# Substitutions in a nanobody designed against a HicB-like antitoxin protein

The target is a HicB-like antitoxin domain-containing protein from unclassified Candidatus Peregrinibacteria, and the sequence may be just one of its domains: METPTLIGRRLFVDFTLPYLLYIDKILMFKIFTMKTIQFTVYIEQDEDGMFVGSIPAVPSCHAEGKTQAGMMKNLEEVLELCLRNVNKKEVMRTKFIGIQNLELSNA

The starting binder is a nanobody (VHH) of 114 residues: QVQLVESGGGLVQVGGSLRLSCVVSGSVRRMLLMGWYRQAPGKRREMVADILPNGLAGYAGSVKGRFTISRDNAKKTSYLQMNNVKPEDTGVYYCRLLSSGEYWGQGTQVTVSS

Predicted starting complex, target first:
Amino acid sequence: METPTLIGRRLFVDFTLPYLLYIDKILMFKIFTMKTIQFTVYIEQDEDGMFVGSIPAVPSCHAEGKTQAGMMKNLEEVLELCLRNVNKKEVMRTKFIGIQNLELSNA
Amino acid sequence: QVQLVESGGGLVQVGGSLRLSCVVSGSVRRMLLMGWYRQAPGKRREMVADILPNGLAGYAGSVKGRFTISRDNAKKTSYLQMNNVKPEDTGVYYCRLLSSGEYWGQGTQVTVSS
Repeated sequence: METPTLIGRRLFVDFTLPYLLYIDKILMFKIFTMKTIQFTVYIEQDEDGMFVGSIPAVPSCHAEGKTQAGMMKNLEEVLELCLRNVNKKEVMRTKFIGIQNLELSNA
Repeated sequence: QVQLVESGGGLVQVGGSLRLSCVVSGSVRRMLLMGWYRQAPGKRREMVADILPNGLAGYAGSVKGRFTISRDNAKKTSYLQMNNVKPEDTGVYYCRLLSSGEYWGQGTQVTVSS
């Protein structure tokens, strides 16, 4: 591999630049076709009117707020820290399928 | 209402150690993140460390390996153990609490001298 100089830089760039741009485009294409990491948030409003959110797939990841938007903002910050210390492959093993309600007949 | 009171700041020599404490008083519904931020003269306030109720902690790259954050949930207190301090650690250290809302302390000065 030749050591680039100012004059050789122009020639070196012309020789290798198309491959570098091509590789970058292929990498960007793969990024665009890969699924983003999404987390399902289970949201409730408790008896005090506080919005409480949790991420079932991430242990100990919950937050609250006076508005749903405020709760979601708080949850994002908590989630970032939770993810620093977990195996992301383990967290992503489950897939969200849906939510069902169960009713118990009682007074 | 909710008040955060820092303590433990002061003068410390380069390479020395200092421990900061932050006590939360008043009624707070649920304490999520407790953390420490700092502000040097002429700079923006920056995150130093934060910690979840279960003990999971995060650190700024500039302090990783030198500082340790911990918390005592029963005492509603967070601690920042500062070891091997450097001149660039000089600044006002602020305690932060994330609950349903955000709360800040008044700050405590840390000055690292040669």

Residues are numbered sequentially along each chain, not by an antibody scheme. All structures and outcomes here are computed predictions, and none comes from an experiment.

The site on the target has two main parts. Strands and loops present an acidic patch of Asp46, Asp48 and Glu64, along with Met50, His62, Ala63 and Lys66. A helical stretch presents polar Asn74, Glu77 and Arg84 among nonpolar Val78, Leu81 and Cys82, with Asn85 just beyond. The binder's CDR1 and CDR3 loops reach both parts, while CDR2 lies along the helix. Each variant is made from, and compared with, the running best, initially the starting design.

## 1. L52H

L52H leaves predicted binding about the same. In CDR2, Leu52 rests against the target's Val78, Leu81 and Cys82. Histidine instead meets the target's Ser60 and hydrogen-bonds to its backbone. The polar contact may roughly repay the lost hydrophobic ones, and leucine stays.

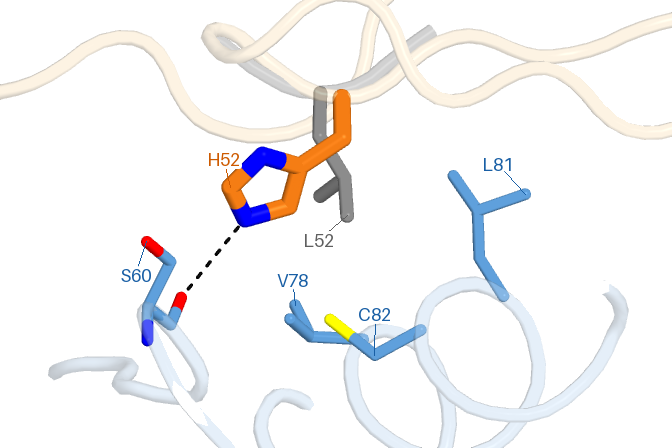
L52H beside target Ser60, Val78, Leu81 and Cys82, with the old side chain gray, the new one orange and the target's residues blue. Throughout, dashed lines are the polar contacts of just the one model drawn; some don't hold up in repeat predictions, and the text doesn't count them.

## 2. L32P

L32P ranks lower than the running best. Leu32 in CDR1 lies against the target's Ala63, and with proline the complex cannot be modelled reliably. Proline restricts the backbone and lacks an amide hydrogen, so it may distort the loop where it meets the target's strand.

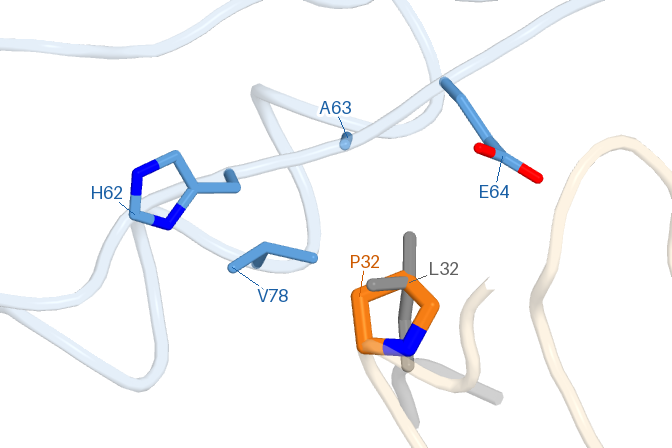
L32P with target His62, Ala63, Glu64 and Val78.

## 3. L52I + R96M

L52I + R96M brings a large predicted loss. The binder's Leu52 covers the nonpolar patch on the helix, and Arg96 in CDR3 forms a salt bridge with the target's Glu77. The variant has no dependable placement. Methionine cannot pair with a carboxylate, and isoleucine's branching may fit the helix differently, but the two effects cannot be separated.

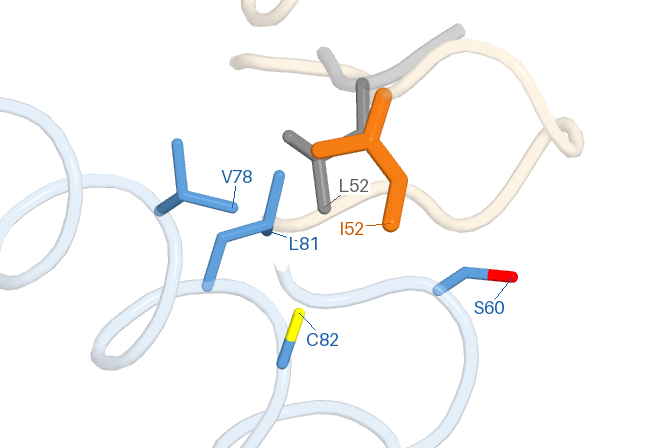
L52I with target Ser60, Val78, Leu81 and Cys82.

## 4. L98N

L98N gives a poorer predicted binder. Leu98 in CDR3 sits against the target's Asn74, and the asparagine variant's position on the target is uncertain. A polar neighbour need not call for a polar partner: leucine may provide a close fit, or support for the loop, that an amide does not.

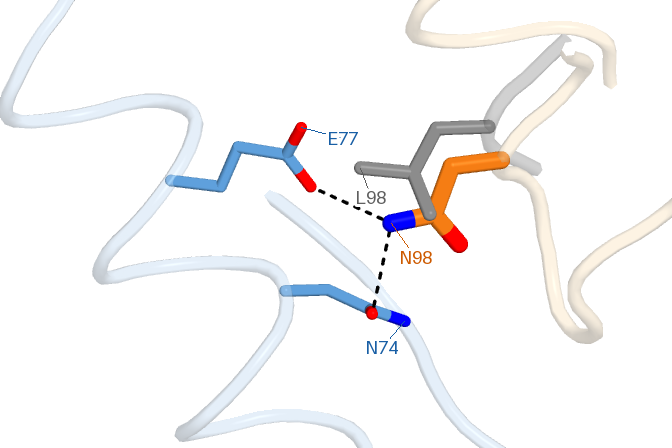
L98N with target Asn74 and Glu77.

## 5. R29G

R29G is expected to reduce affinity. Arg29 in CDR1 forms salt bridges with the target's Asp46, Asp48 and Glu64 and leans on Met50 and Glu64. The glycine variant yields no trustworthy complex, plausibly because the acidic patch loses an important positive partner and the loop becomes more flexible.

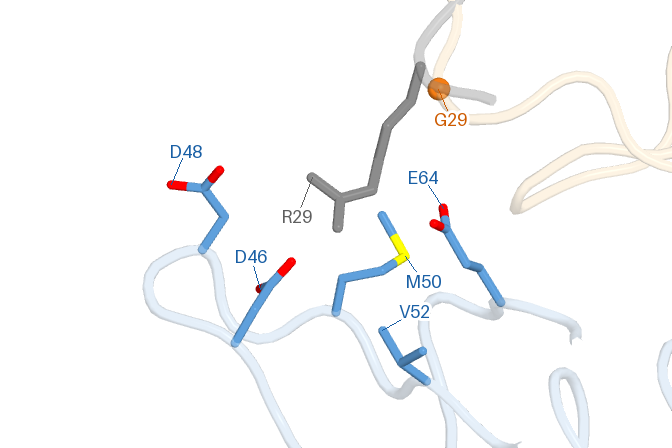
R29G with target Asp46, Asp48, Met50, Val52 and Glu64.

## 6. G58A

With G58A, the ranking hardly moves. Gly58 in CDR2 only grazes the target's Leu81 and Arg84. Alanine's methyl group makes fuller contact with both, but the binder's Leu52 loses touch with the target's Cys82. These changes may offset each other, and glycine is kept.

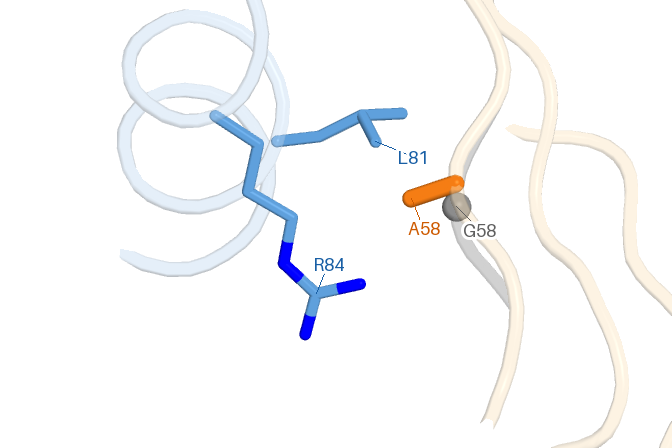
G58A with target Leu81 and Arg84.

## 7. L56M + L98N

The pair L56M + L98N is a predicted loss. The binder's Leu56 in CDR2 and Leu98 in CDR3 touch the target's Asn85 and Asn74 respectively, and no reliable arrangement emerges once both are replaced. L98N alone already ranks lower, so it could account for the result, leaving the effect of methionine unknown.

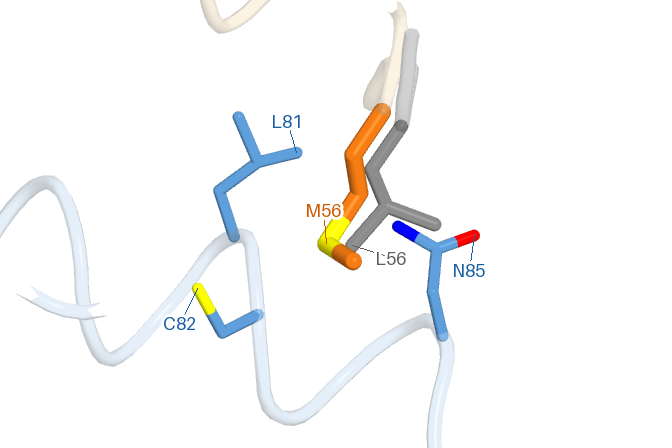
L56M with target Leu81, Cys82 and Asn85.

## 8. L32Y

L32Y is a better predicted binder and becomes the running best. Where leucine reaches only the target's Ala63, Tyr32 spreads across His62, Ala63 and Glu64 and hydrogen-bonds to Glu64. A broad ring with a polar tip appears well suited to this partly polar strand surface.

Elsewhere, the binder's Arg30 stops resting against the target's Glu64. The binder's Asp50 is also no longer close to the target's Glu77, which may relieve repulsion between the two acids.

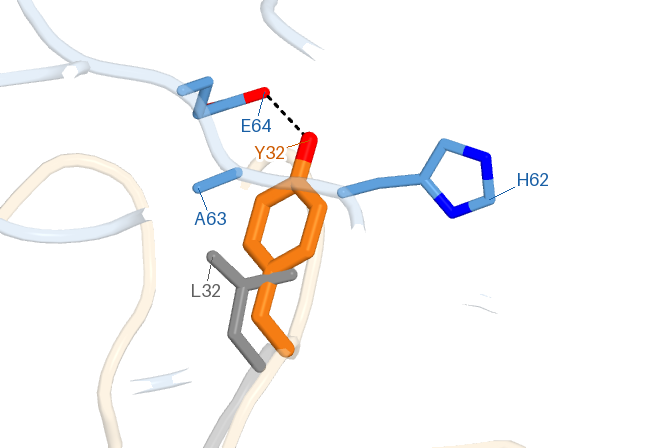
L32Y with target His62, Ala63 and Glu64.

## 9. G58Q

G58Q ranks about level with the running best, which now carries Tyr32. Unlike glycine, glutamine lies fully against the target's Leu81 and Arg84, and it hydrogen-bonds to Arg84. The binder's Leu56 also gains contact with Leu81, but its Asp50 again approaches the target's Glu77, perhaps cancelling the benefit. As with alanine, added contact at position 58 brings no predicted gain, and glycine remains.

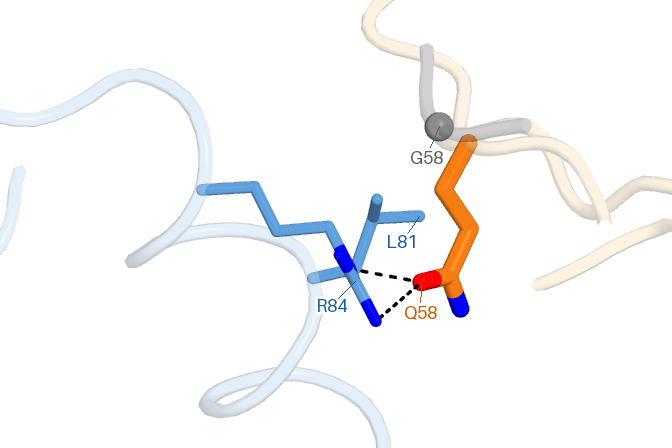
G58Q with target Leu81 and Arg84.

## 10. I51Y + L98N

I51Y + L98N ranks far lower. Ile51 in CDR2 only brushes the target's Leu81, while the binder's Leu98 lies against Asn74, and the variant cannot be placed with confidence. L98N is unfavourable in the starting design. A bulky tyrosine might additionally disturb CDR2, but its share is not isolated.

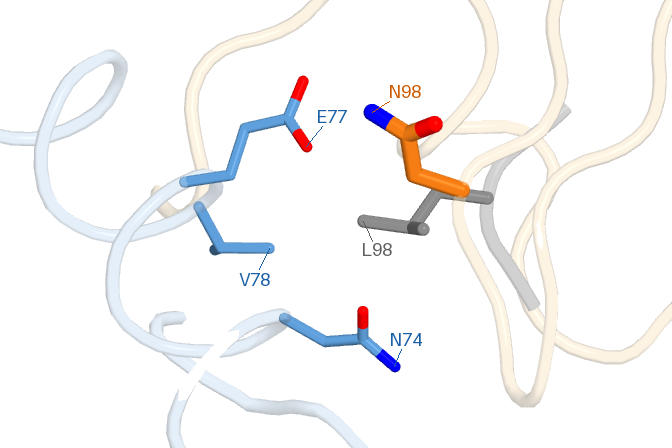
L98N with target Asn74, Glu77 and Val78, the variant laid onto the earlier design's pose.

## 11. R29K

R29K makes little difference to predicted affinity. Lysine keeps the salt bridges to the target's Asp46 and Asp48 and adds Glu47, but gives up arginine's contacts with Met50 and Glu64. The binder's Arg30 now pairs with Asp46 and rests on Glu64, and its Leu52 gains contact with the target's Val78. The acidic patch seems to accept either positive side chain, and arginine is retained.

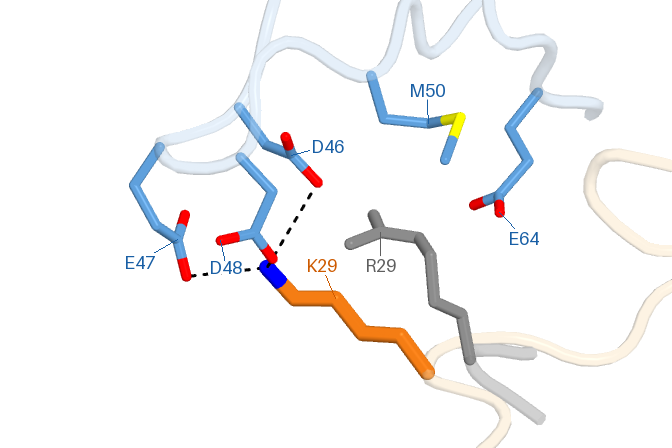
R29K with target Asp46, Glu47, Asp48, Met50 and Glu64.

## 12. R29G

R29G, now made in the Tyr32 design, produces a large predicted loss. The side chain that bridges to the target's Asp46, Asp48 and Glu64 is gone, and the modelled complex is again unreliable. Tyr32 does not compensate. Set beside the lysine result, this suggests that position 29 needs a long, positively charged side chain.

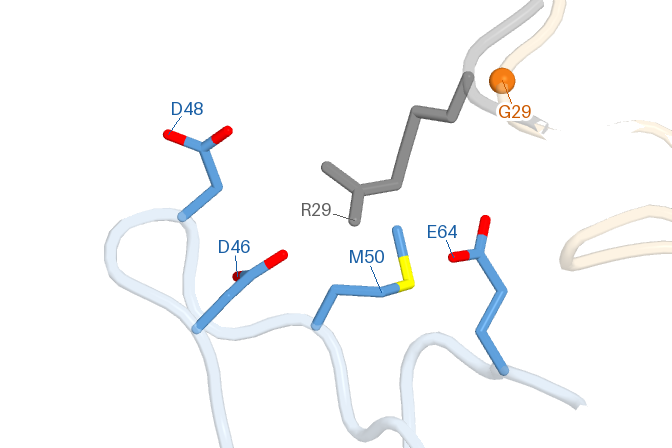
R29G with target Asp46, Asp48, Met50 and Glu64.

## 13. R29K + R96H

R29K + R96H gives a much poorer predicted binder. The two arginines pair with the target's acidic patch and Glu77 respectively, and the variant has no well-defined placement. Since R29K alone is neutral in the same design, suspicion falls on R96H, though a joint effect is possible. Histidine is shorter and mostly uncharged at neutral pH, so it probably cannot sustain the bridge to Glu77.

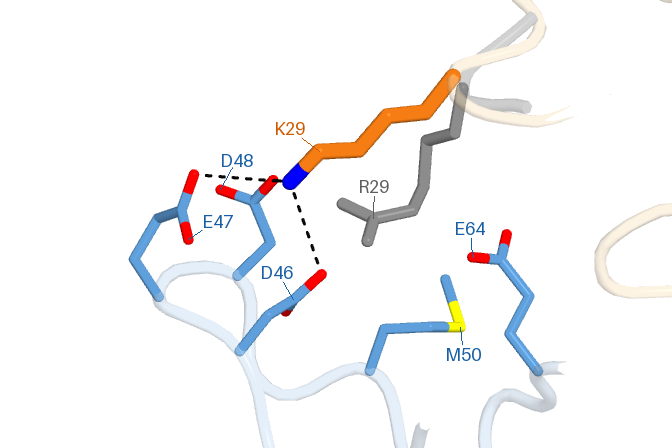
R29K with target Asp46, Glu47, Asp48, Met50 and Glu64.

## 14. L98R

L98R is expected to reduce affinity sharply. It replaces the binder's leucine against the target's Asn74, and no credible complex results. The target's Glu77 might seem to invite a positive charge, but the binder's Arg96 already pairs with it. Since asparagine also ranks lower here, position 98 appears to prefer a nonpolar side chain.

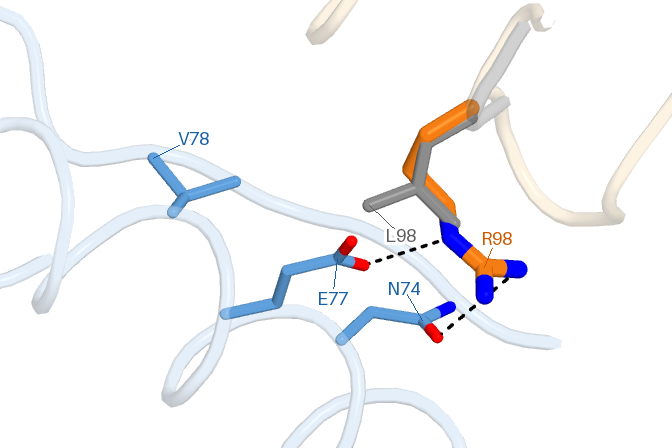
L98R with target Asn74, Glu77 and Val78.

## 15. L56N + S100E

L56N + S100E yields a predicted gain, and both substitutions enter the running best. In CDR2, Asn56 trades leucine's contact with the target's Asn85 for glancing ones with Leu81, Cys82, Arg84 and Asn85. In CDR3, Glu100 keeps serine's contacts with the target's Met50 and Glu64 and the backbone hydrogen bond to Asn74, and extends to Lys66. The binder's Leu33 also gains contact with Leu81.

Glutamate may benefit from the positive Lys66, although it also sits near the like-charged Glu64. Neither substitution is tried alone, so the credit belongs to the pair.

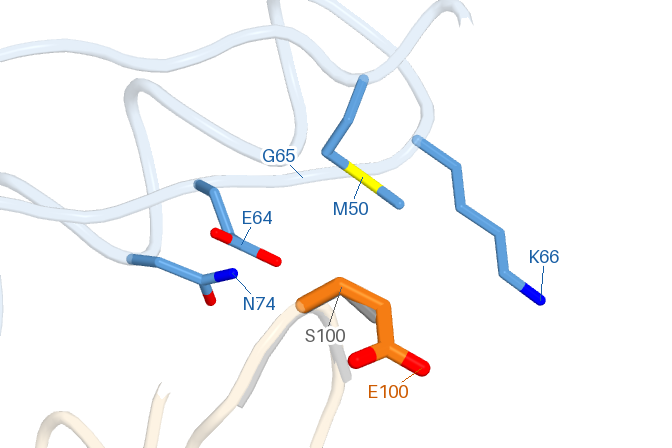
S100E with target Met50, Glu64, Gly65, Lys66 and Asn74.

## 16. L98R

Repeated in the design carrying Asn56 and Glu100, L98R again ranks far lower. With leucine removed from beside the target's Asn74, the binder's placement is once more uncertain. The same result in a second background strengthens the inference that a long, charged side chain fits poorly here.

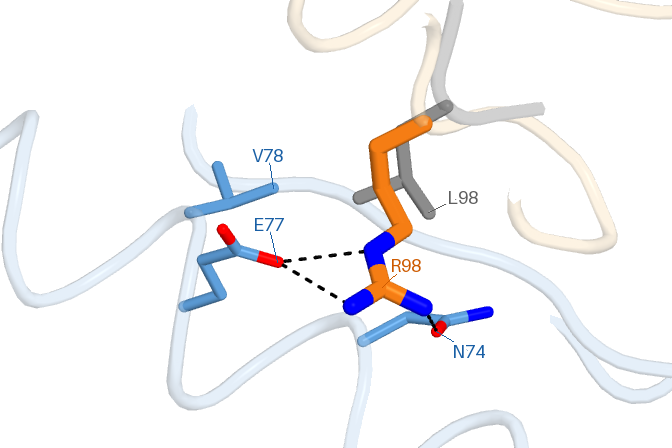
L98R with target Asn74, Glu77 and Val78.

## 17. L33I

L33I is expected to enhance affinity and is carried forward. In the running best, Leu33 of CDR1 touches the target's Glu77 and Leu81. Isoleucine keeps both and adds Val78, while the binder's Asn56 gains a hydrogen bond to the target's Arg84. The two side chains are equal in size, so the benefit probably comes from shape, with branching nearer the backbone fitting the helix more closely.

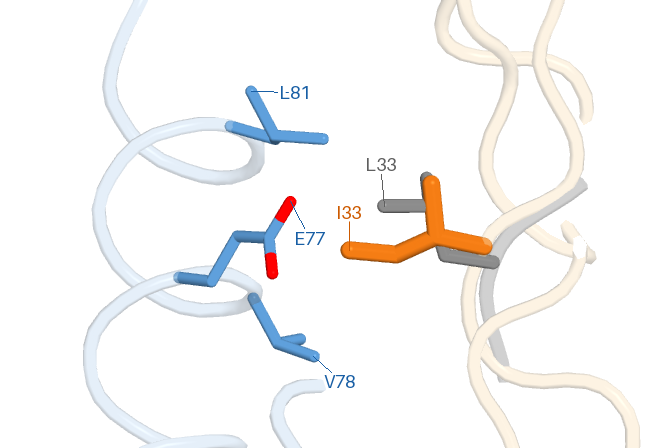
L33I with target Glu77, Val78 and Leu81.

## What the target wants from a binder

The best design overall carries L32Y + L33I + L56N + S100E: QVQLVESGGGLVQVGGSLRLSCVVSGSVRRMYIMGWYRQAPGKRREMVADILPNGNAGYAGSVKGRFTISRDNAKKTSYLQMNNVKPEDTGVYYCRLLSEGEYWGQGTQVTVSS

It ranks far higher than the starting design, and its interface is predicted with confidence.

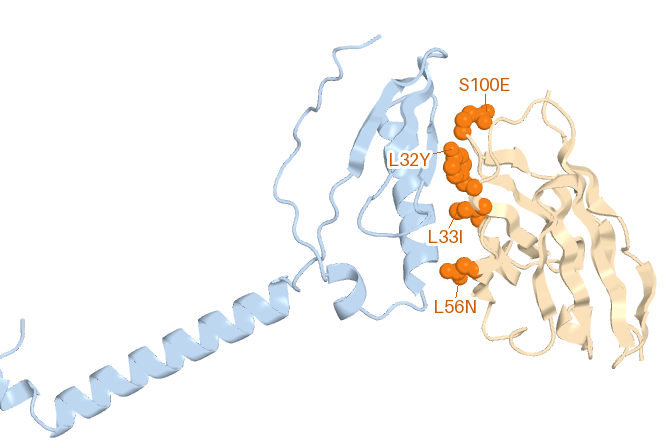
The final complex, with the target pale blue, the binder pale orange and the side chains that differ from the start as orange spheres.

At the target's strands and acidic patch, the predictions favor a positive side chain at binder position 29, with arginine and lysine about equal. They also favor tyrosine at 32, covering the target's His62 to Glu64. The binder's Glu100 reaches Lys66 and holds a backbone hydrogen bond to Asn74, although its benefit is seen only together with Asn56.

Along the target's helix, they favor isoleucine at binder position 33 against Val78 and Leu81, and leucine at 98 against Asn74. Arginine at 96 appears worth keeping for its bridge to Glu77, though it is only ever replaced alongside another substitution. In the final model, the binder's Leu52 covers Leu81 and Cys82, while its Asp50 and Asn56 engage the target's Arg84 through a salt bridge and hydrogen bonding respectively.

The predictions argue against glycine at binder position 29, proline at 32, and asparagine or arginine at 98. Histidine at 52 and alanine or glutamine at 58 make new contacts without a predicted gain, so an added contact is best weighed against what shifts elsewhere in the interface.